# Mutating a minibinder against a Haloferacales response regulator

The target is a response regulator receiver domain-containing protein from Haloferacales.

Target sequence: MTEGDALILAVASRSRNLELMTKLLDEAGYRVLTADDIDEFDELLQEADGVSLTVLDIDGFTGEIWDRCERLQSLDVPILVLAKRLSSEVRQKALSLGARQLLEKPVRKGELRQSVQSLVAVQRPSE

Starting binder: MRVTLRSERHEGRRRHQVLIERPGEPARMEWITLRQYLRLARALPRPYRLYWKDGALYLEAEVPQ

Structure prediction before any mutation:
């Protein structure tokens, strides 16, 4: 497969969720950088060159997380949002900031893997 | 040589360290900044292993030299 070495940012405030996301992405062949708080996320964003996708679990973060989504949008980095509850407010905010897909937790391992693979491949789909 | 990057939670924050192992020498460990960690993690050569042990995240690879 040709998507090996794609760089993915994995962001989640809860250690267990971050661990599960990271293991899945690593098993799929991606290089993964992780953040479990806003300060770490900010450090990742300073060097976001070559990032193919950010997988962002928004639960546990304050509204400051949306500023970081806006930053990713300006850097043209795709965002996959995970949330325990996709309220209309969350849906509207994520979509307005360019999230490419939203998944409601719990997310099956296979579903997350497929979504990530699709979003990474779609960087420039052949037409 | 073998390079191991480790991130652990301590007092509400993650802290990071690098372990360097060369044949015939004692292992050497240094605490590093988040920025240093990210640079090393980005540059770590393949193949590398990523795993969790005792709540800490490890990135481990053989590096030439």
């Amino acid at each position: 497969m040709t998507e090996g070495d794609a760089l993915i940012l994995a962001v989640a405030s809860r250690s267990r969720n971050l661990e599960l996301m990271t293991k899945l992405l690593d098993e799929a062949g991606y290089r993964v950088l992780t953040a479990d708080d806003i300060d770490e996320f900010d450090e990742l964003l300073q060097e976001a060159d070559g990032v193919s996708l950010t997988v962002l679990d928004i639960d546990g973060f304050t509204g400051e997380i949306w500023d970081r989504c806006e930053r990713l949008q300006s850097l043209d980095v795709p965002i996959l949002v995970l949330a325990k509850r996709l309220s209309s407010e969350v849906r509207q905010k994520a979509l307005s900031l360019g999230a490419r897909q939203l998944l409601e937790k719990p997310v099956r391992k296979g579903e997350l893997r497929q979504s990530v693979q699709s979003l990474v491949a779609v960087q420039r789909p052949s037409e | 040589m073998r390079v191991t990057l480790r991130s652990e939670r301590h007092e509400g924050r993650r802290r990071h360290q690098v372990l360097i192992e060369r044949p015939g020498e004692p292992a050497r460990m240094e605490w590093i900044t988040l920025r240093q960690y990210l640079r090393l993690a980005r540059a770590l050569p393949r193949p590398y292993r990523l795993y969790w042990k005792d709540g800490a995240l490890y990135l481990e690879a053989e590096v030439p030299q």

All structures and binding effects described here are computed predictions, with no experiment behind them.

## A41F

Replacing A41 in the binder's helix with phenylalanine lowers predicted affinity. The ring adds packing against target R31, V32 and L33, and the backbone hydrogen bond to R31 survives. Elsewhere, however, binder R14 loses its hydrogen bonds to target T34, so the added bulk may disturb the wider fit. The starting design remains the baseline.

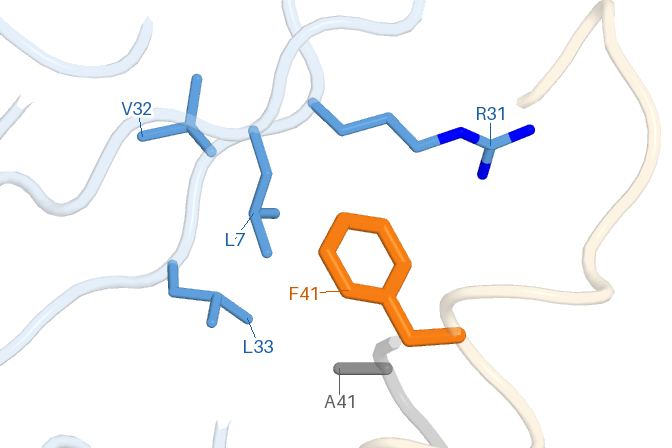
A41F beside target L7, R31, V32 and L33, with the old side chain gray, the new one orange and target residues blue. Throughout, dashed lines are the polar contacts of just the one model drawn; the text follows the consensus of the predictions, so the two can differ.

## M29L/A41Q/L50M

Predicted affinity is much lower with M29L/A41Q/L50M, and the variant cannot be placed reliably on the target. In the baseline, binder M29 has no lasting contact, A41 bonds to target R31, and L50 rests against target T22 and D26. This variant alone cannot tell us which mutation does the damage.

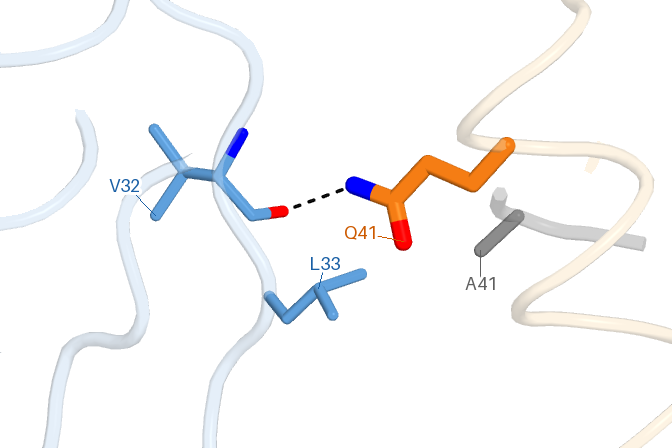
A41Q beside target V32 and L33.

## E8I

E8I, in the binder's first strand, gives lower predicted affinity. Neither glutamate nor isoleucine touches the target consistently, so the contacts leave this result unexplained.

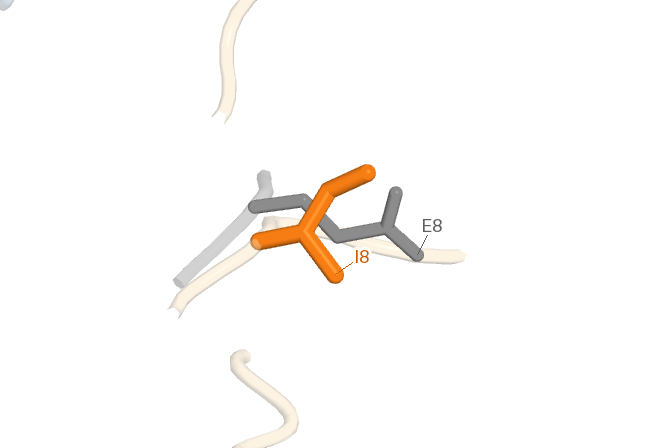
E8I, with no target residue near enough to draw.

## E8M/H16K/L50M

Together, E8M/H16K/L50M lower predicted affinity. Binder M8 stays off the interface, K16 turns a marginal contact with target E40 into a salt bridge, and M50 exchanges target T22 for V32. Binder R14 again loses its bonds to target T34, a reminder to check the neighbors whenever a new salt bridge appears.

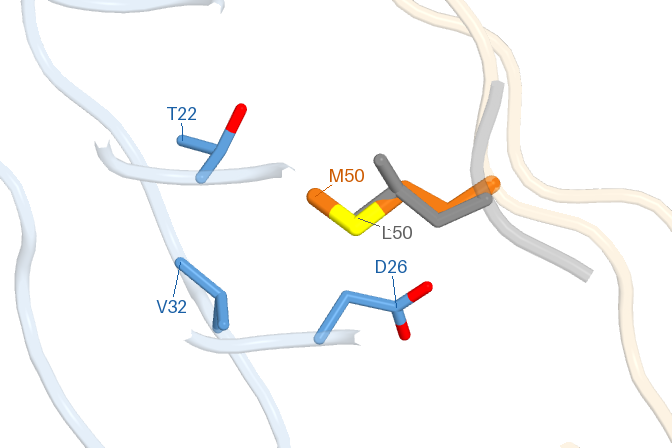
L50M beside target T22, D26 and V32.

## E30R

With E30R, in the binder's third strand, predicted affinity is higher, and this variant becomes the baseline. Neither side chain makes a stable target contact, although binder R46 gains a hydrogen bond to the backbone of target G4. Swapping a negative charge for a positive one may suit this acidic target at longer range.

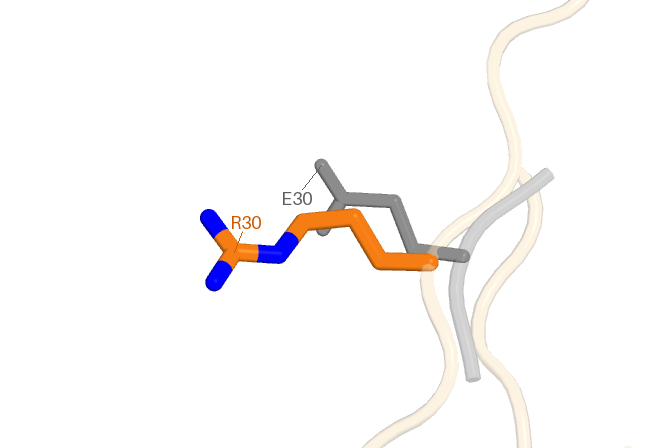
E30R, with no target residue within drawing distance.

## R14H/R46S/W52S

R14H/R46S/W52S sharply lowers predicted affinity and leaves no dependable pose. In the baseline, binder R14 bonds to target T34, D36 and E40, binder R46 reaches the target backbone at G4 and G29, and binder W52 lies against target E19, T22 and K23. The shorter replacements probably cannot maintain these contacts, though their effects are not separated here.

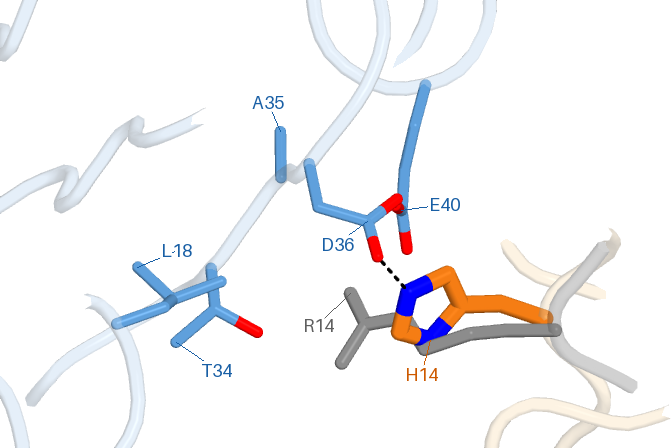
R14H beside target L18, T34, A35, D36 and E40.

## A41F on the E30R baseline

Added to the new baseline, A41F lowers predicted affinity. The ring again covers target R31, V32 and L33, while binder R14 loses its bonds to target T34 and its packing against D36. Local gains seem to come at a cost elsewhere.

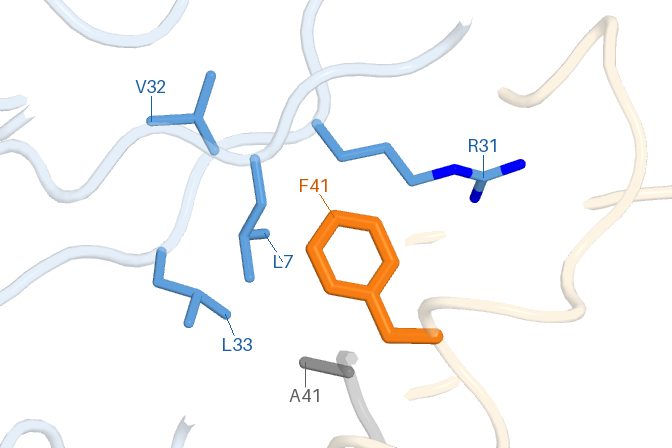
A41F near target L7, R31, V32 and L33.

## H16K/A41F/Y48A

Predicted affinity is essentially unchanged by H16K/A41F/Y48A, so the baseline stays. Binder K16 forms a salt bridge with target E40, F41 settles against target L7, V32 and L33, and A48 lacks the tyrosine's contact with target R31. The binder shifts, and its R14 releases target T34. Gains and losses appear to cancel.

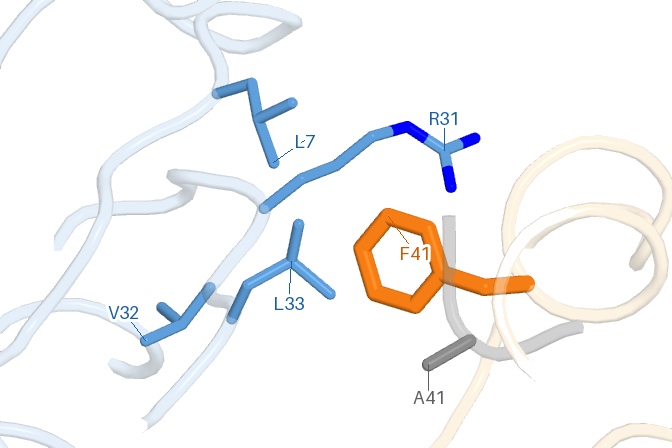
A41F from this triple variant, with target L7, R31, V32 and L33.

## Y48A

Alone, Y48A makes predicted affinity much lower, with no convincing bound arrangement. This binder loop tyrosine lies against target R31, and alanine is probably too short to replace that support. The previous variant tolerates the same mutation, perhaps because its F41 supplies packing nearby.

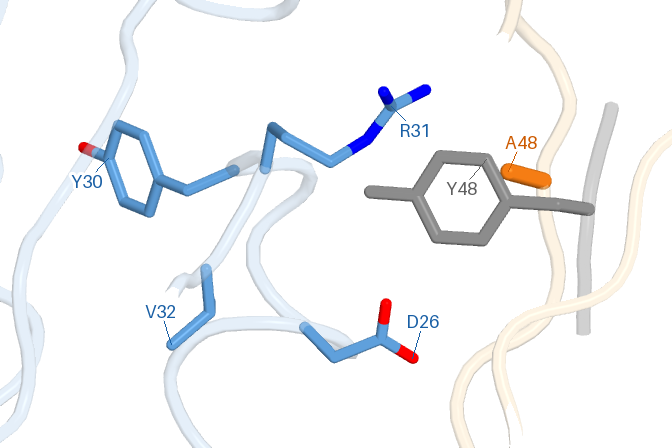
Y48A beside target D26, Y30, R31 and V32.

## R14M

R14M, in the binder's second strand, gives far lower predicted affinity and an uncertain placement. Arginine forms salt bridges with target D36 and E40 and hydrogen bonds with both the side chain and backbone of T34. Methionine is also long and flexible but cannot supply these bonds, which suggests that arginine's charged tip is what matters.

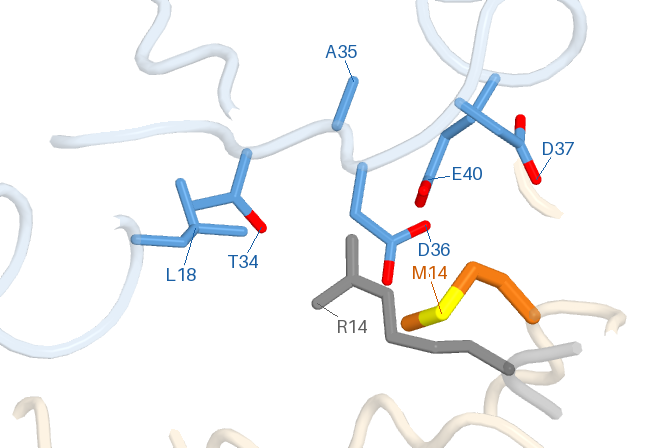
R14M beside target L18, T34, A35, D36, D37 and E40.

## E25R/A27S/A41F

The E25R/A27S/A41F variant has lower predicted affinity. Binder loop positions 25 and 27 make no lasting target contact before or after. F41 behaves as it does alone, meeting target R31, V32 and L33 while binder R14 loses its hold on target T34.

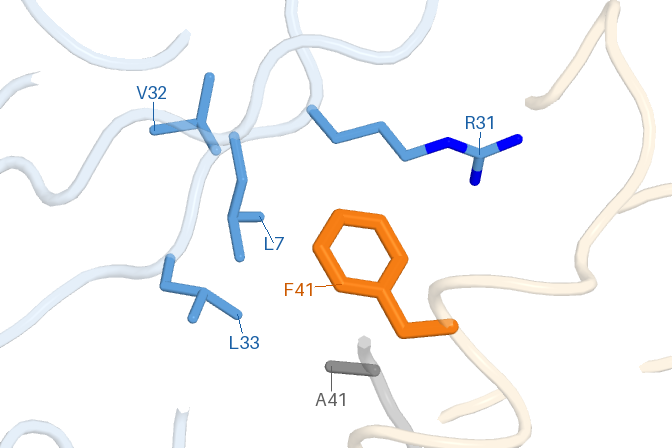
A41F alongside target L7, R31, V32 and L33.

## A41Q

Predicted affinity is far lower with A41Q alone, and no reliable complex emerges. Binder A41 bonds to target R31 through its backbone, which requires no long side chain. Glutamine may force a larger, polar group against hydrophobic target V32 and L33. This mutation could also account for the M29L/A41Q/L50M result.

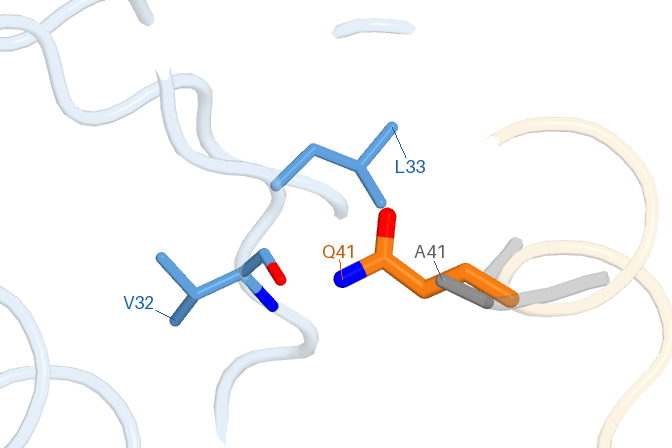
A41Q laid onto the earlier design's pose, beside target V32 and L33.

## A41Y

A41Y lowers predicted affinity. Tyrosine keeps the backbone bond to target R31, leans on R31 and V32, and adds a hydrogen bond to the V32 backbone. Yet the pose moves and binder R14 loses its bonds to target T34, again suggesting that a ring here disrupts the fit.

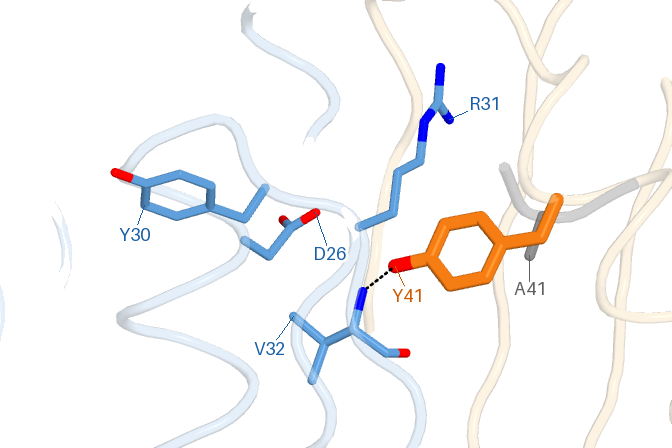
A41Y with target D26, Y30, R31 and V32, the old binder laid onto the new pose.

## E8I/A41F/Y48A

Combining E8I/A41F/Y48A yields lower predicted affinity. Binder I8 and A48 have no stable target partners, while F41 contacts target L7, R31, V32 and L33 in a shifted pose that breaks the bonds between binder R14 and target T34. Compared with H16K/A41F/Y48A, either adding I8 or lacking K16 could explain the poorer result.

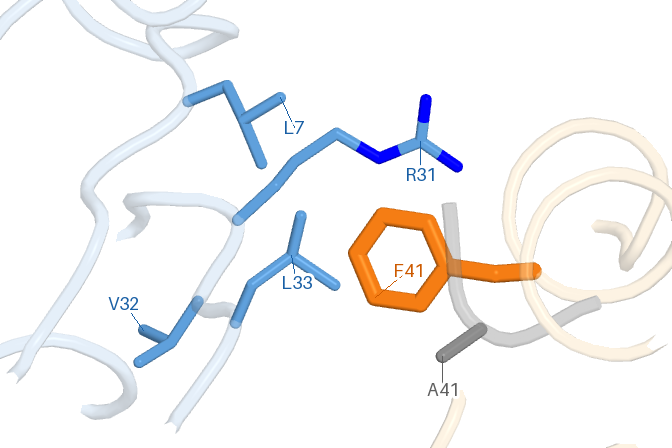
A41F next to target L7, R31, V32 and L33.

## L34F/R42K/L44Y

Predicted affinity is higher with L34F/R42K/L44Y, and all three join E30R in the baseline. On the binder's helix, F34 retains leucine's contacts with target E40 and E43 and also reaches target L44. Binder K42 keeps arginine's packing against target L7 and L33 and its hydrogen bonds, while adding a salt bridge to target D49. In the following loop, binder Y44 preserves the backbone bond to target R31.

Binder R35 and L38 also gain packing against target E47, though binder Y48 slips off target R31. Broader packing and the new charge pair plausibly help, but no single mutation can take the credit.

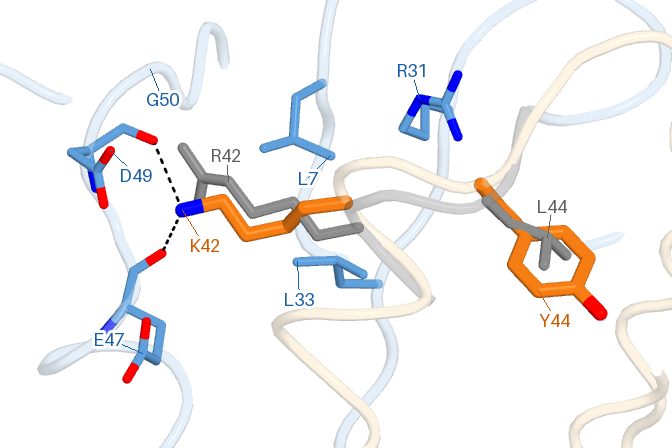
R42K and L44Y beside target L7, R31, L33, E47, D49 and G50.

## F34L/A41F/K42R

F34L/A41F/K42R, which includes two reversions, makes predicted affinity much lower. Binder L34 trades target E40 for E47, and of the lysine's contacts R42 keeps only a hydrogen bond to the backbone of target D49. Binder F41 gains its familiar packing as R14 loses its bonds to target T34. Any of these changes may contribute.

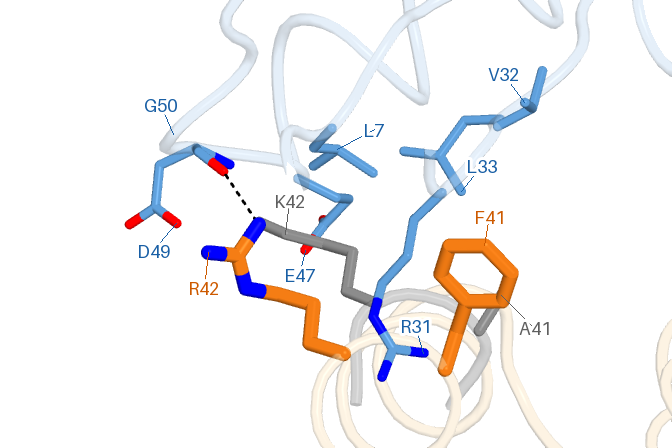
K42R and A41F beside target L7, R31, V32, L33, E47, D49 and G50.

## F34L/R39E/Y48G

With F34L/R39E/Y48G, predicted affinity is far lower and the binder has no well-defined position. R39E replaces the salt-bridge partner of target E47 with a like charge, probably causing repulsion. F34L removes a ring from the interface, and Y48G may loosen a binder loop that now only grazes the target. Their individual costs are unknown.

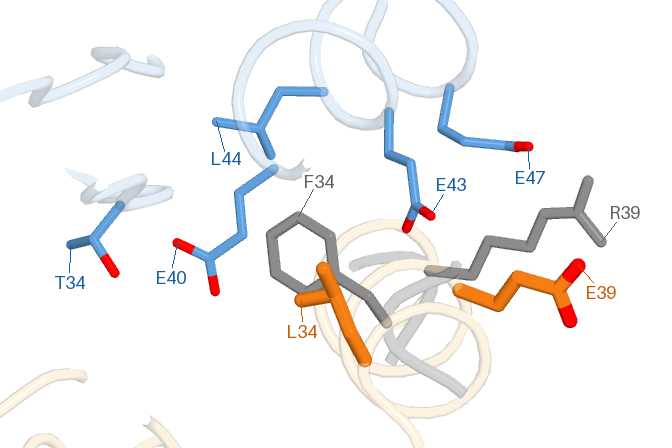
F34L and R39E beside target T34, E40, E43, L44 and E47.

## A41F on the E30R/L34F/R42K/L44Y baseline

Here A41F gives much lower predicted affinity. The ring still meets target R31, V32 and L33, but binder positions 41 and 42 both lose their backbone hydrogen bonds to R31. The lost bonds differ from earlier cases, yet bulk again seems to displace existing interactions.

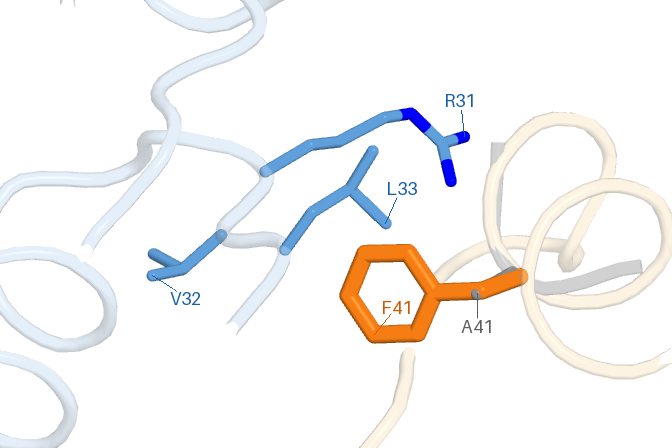
A41F beside target R31, V32 and L33.

## What this target wants from a binder

The best design carries E30R/L34F/R42K/L44Y, with a confidently modeled interface and much higher predicted affinity than the start.

Final binder: MRVTLRSERHEGRRRHQVLIERPGEPARMRWITFRQYLRLAKAYPRPYRLYWKDGALYLEAEVPQ

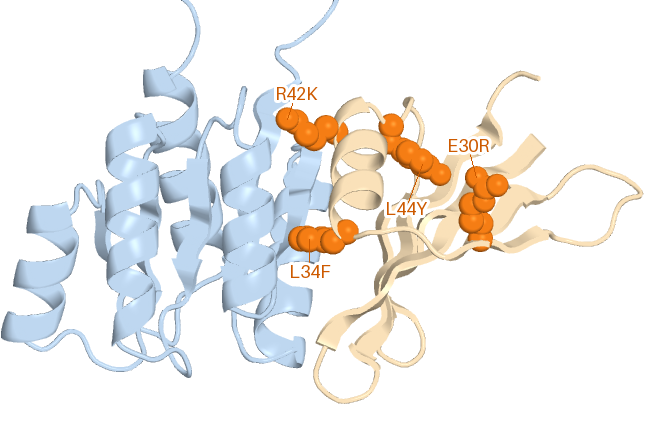
The final complex, with the target pale blue, the binder pale orange and side chains that differ from the start as orange spheres.

The predictions favor positive side chains facing the target's acidic surface. Arginine at binder position 14, bonding to target T34, D36 and E40, has the clearest support. Binder R9, R13, R35, R39, K42 and R46 add further salt bridges, and arginine is preferred to glutamate at position 30 even without direct contact.

For packing, the favored design sets binder F34 and L38 against the target helix bearing E43 and L44, and binder L50 and W52 against the target helix spanning L18 to D26. The evidence for binder F34, K42 and Y44 applies to them as a group.

The predictions also favor keeping binder Y48 and a small alanine at position 41. They argue against methionine at 14, glutamine or aromatic rings at 41 and, less directly, a negative charge facing target E47. Extra packing appears most useful when the hydrogen bonds to target R31 and T34 survive it.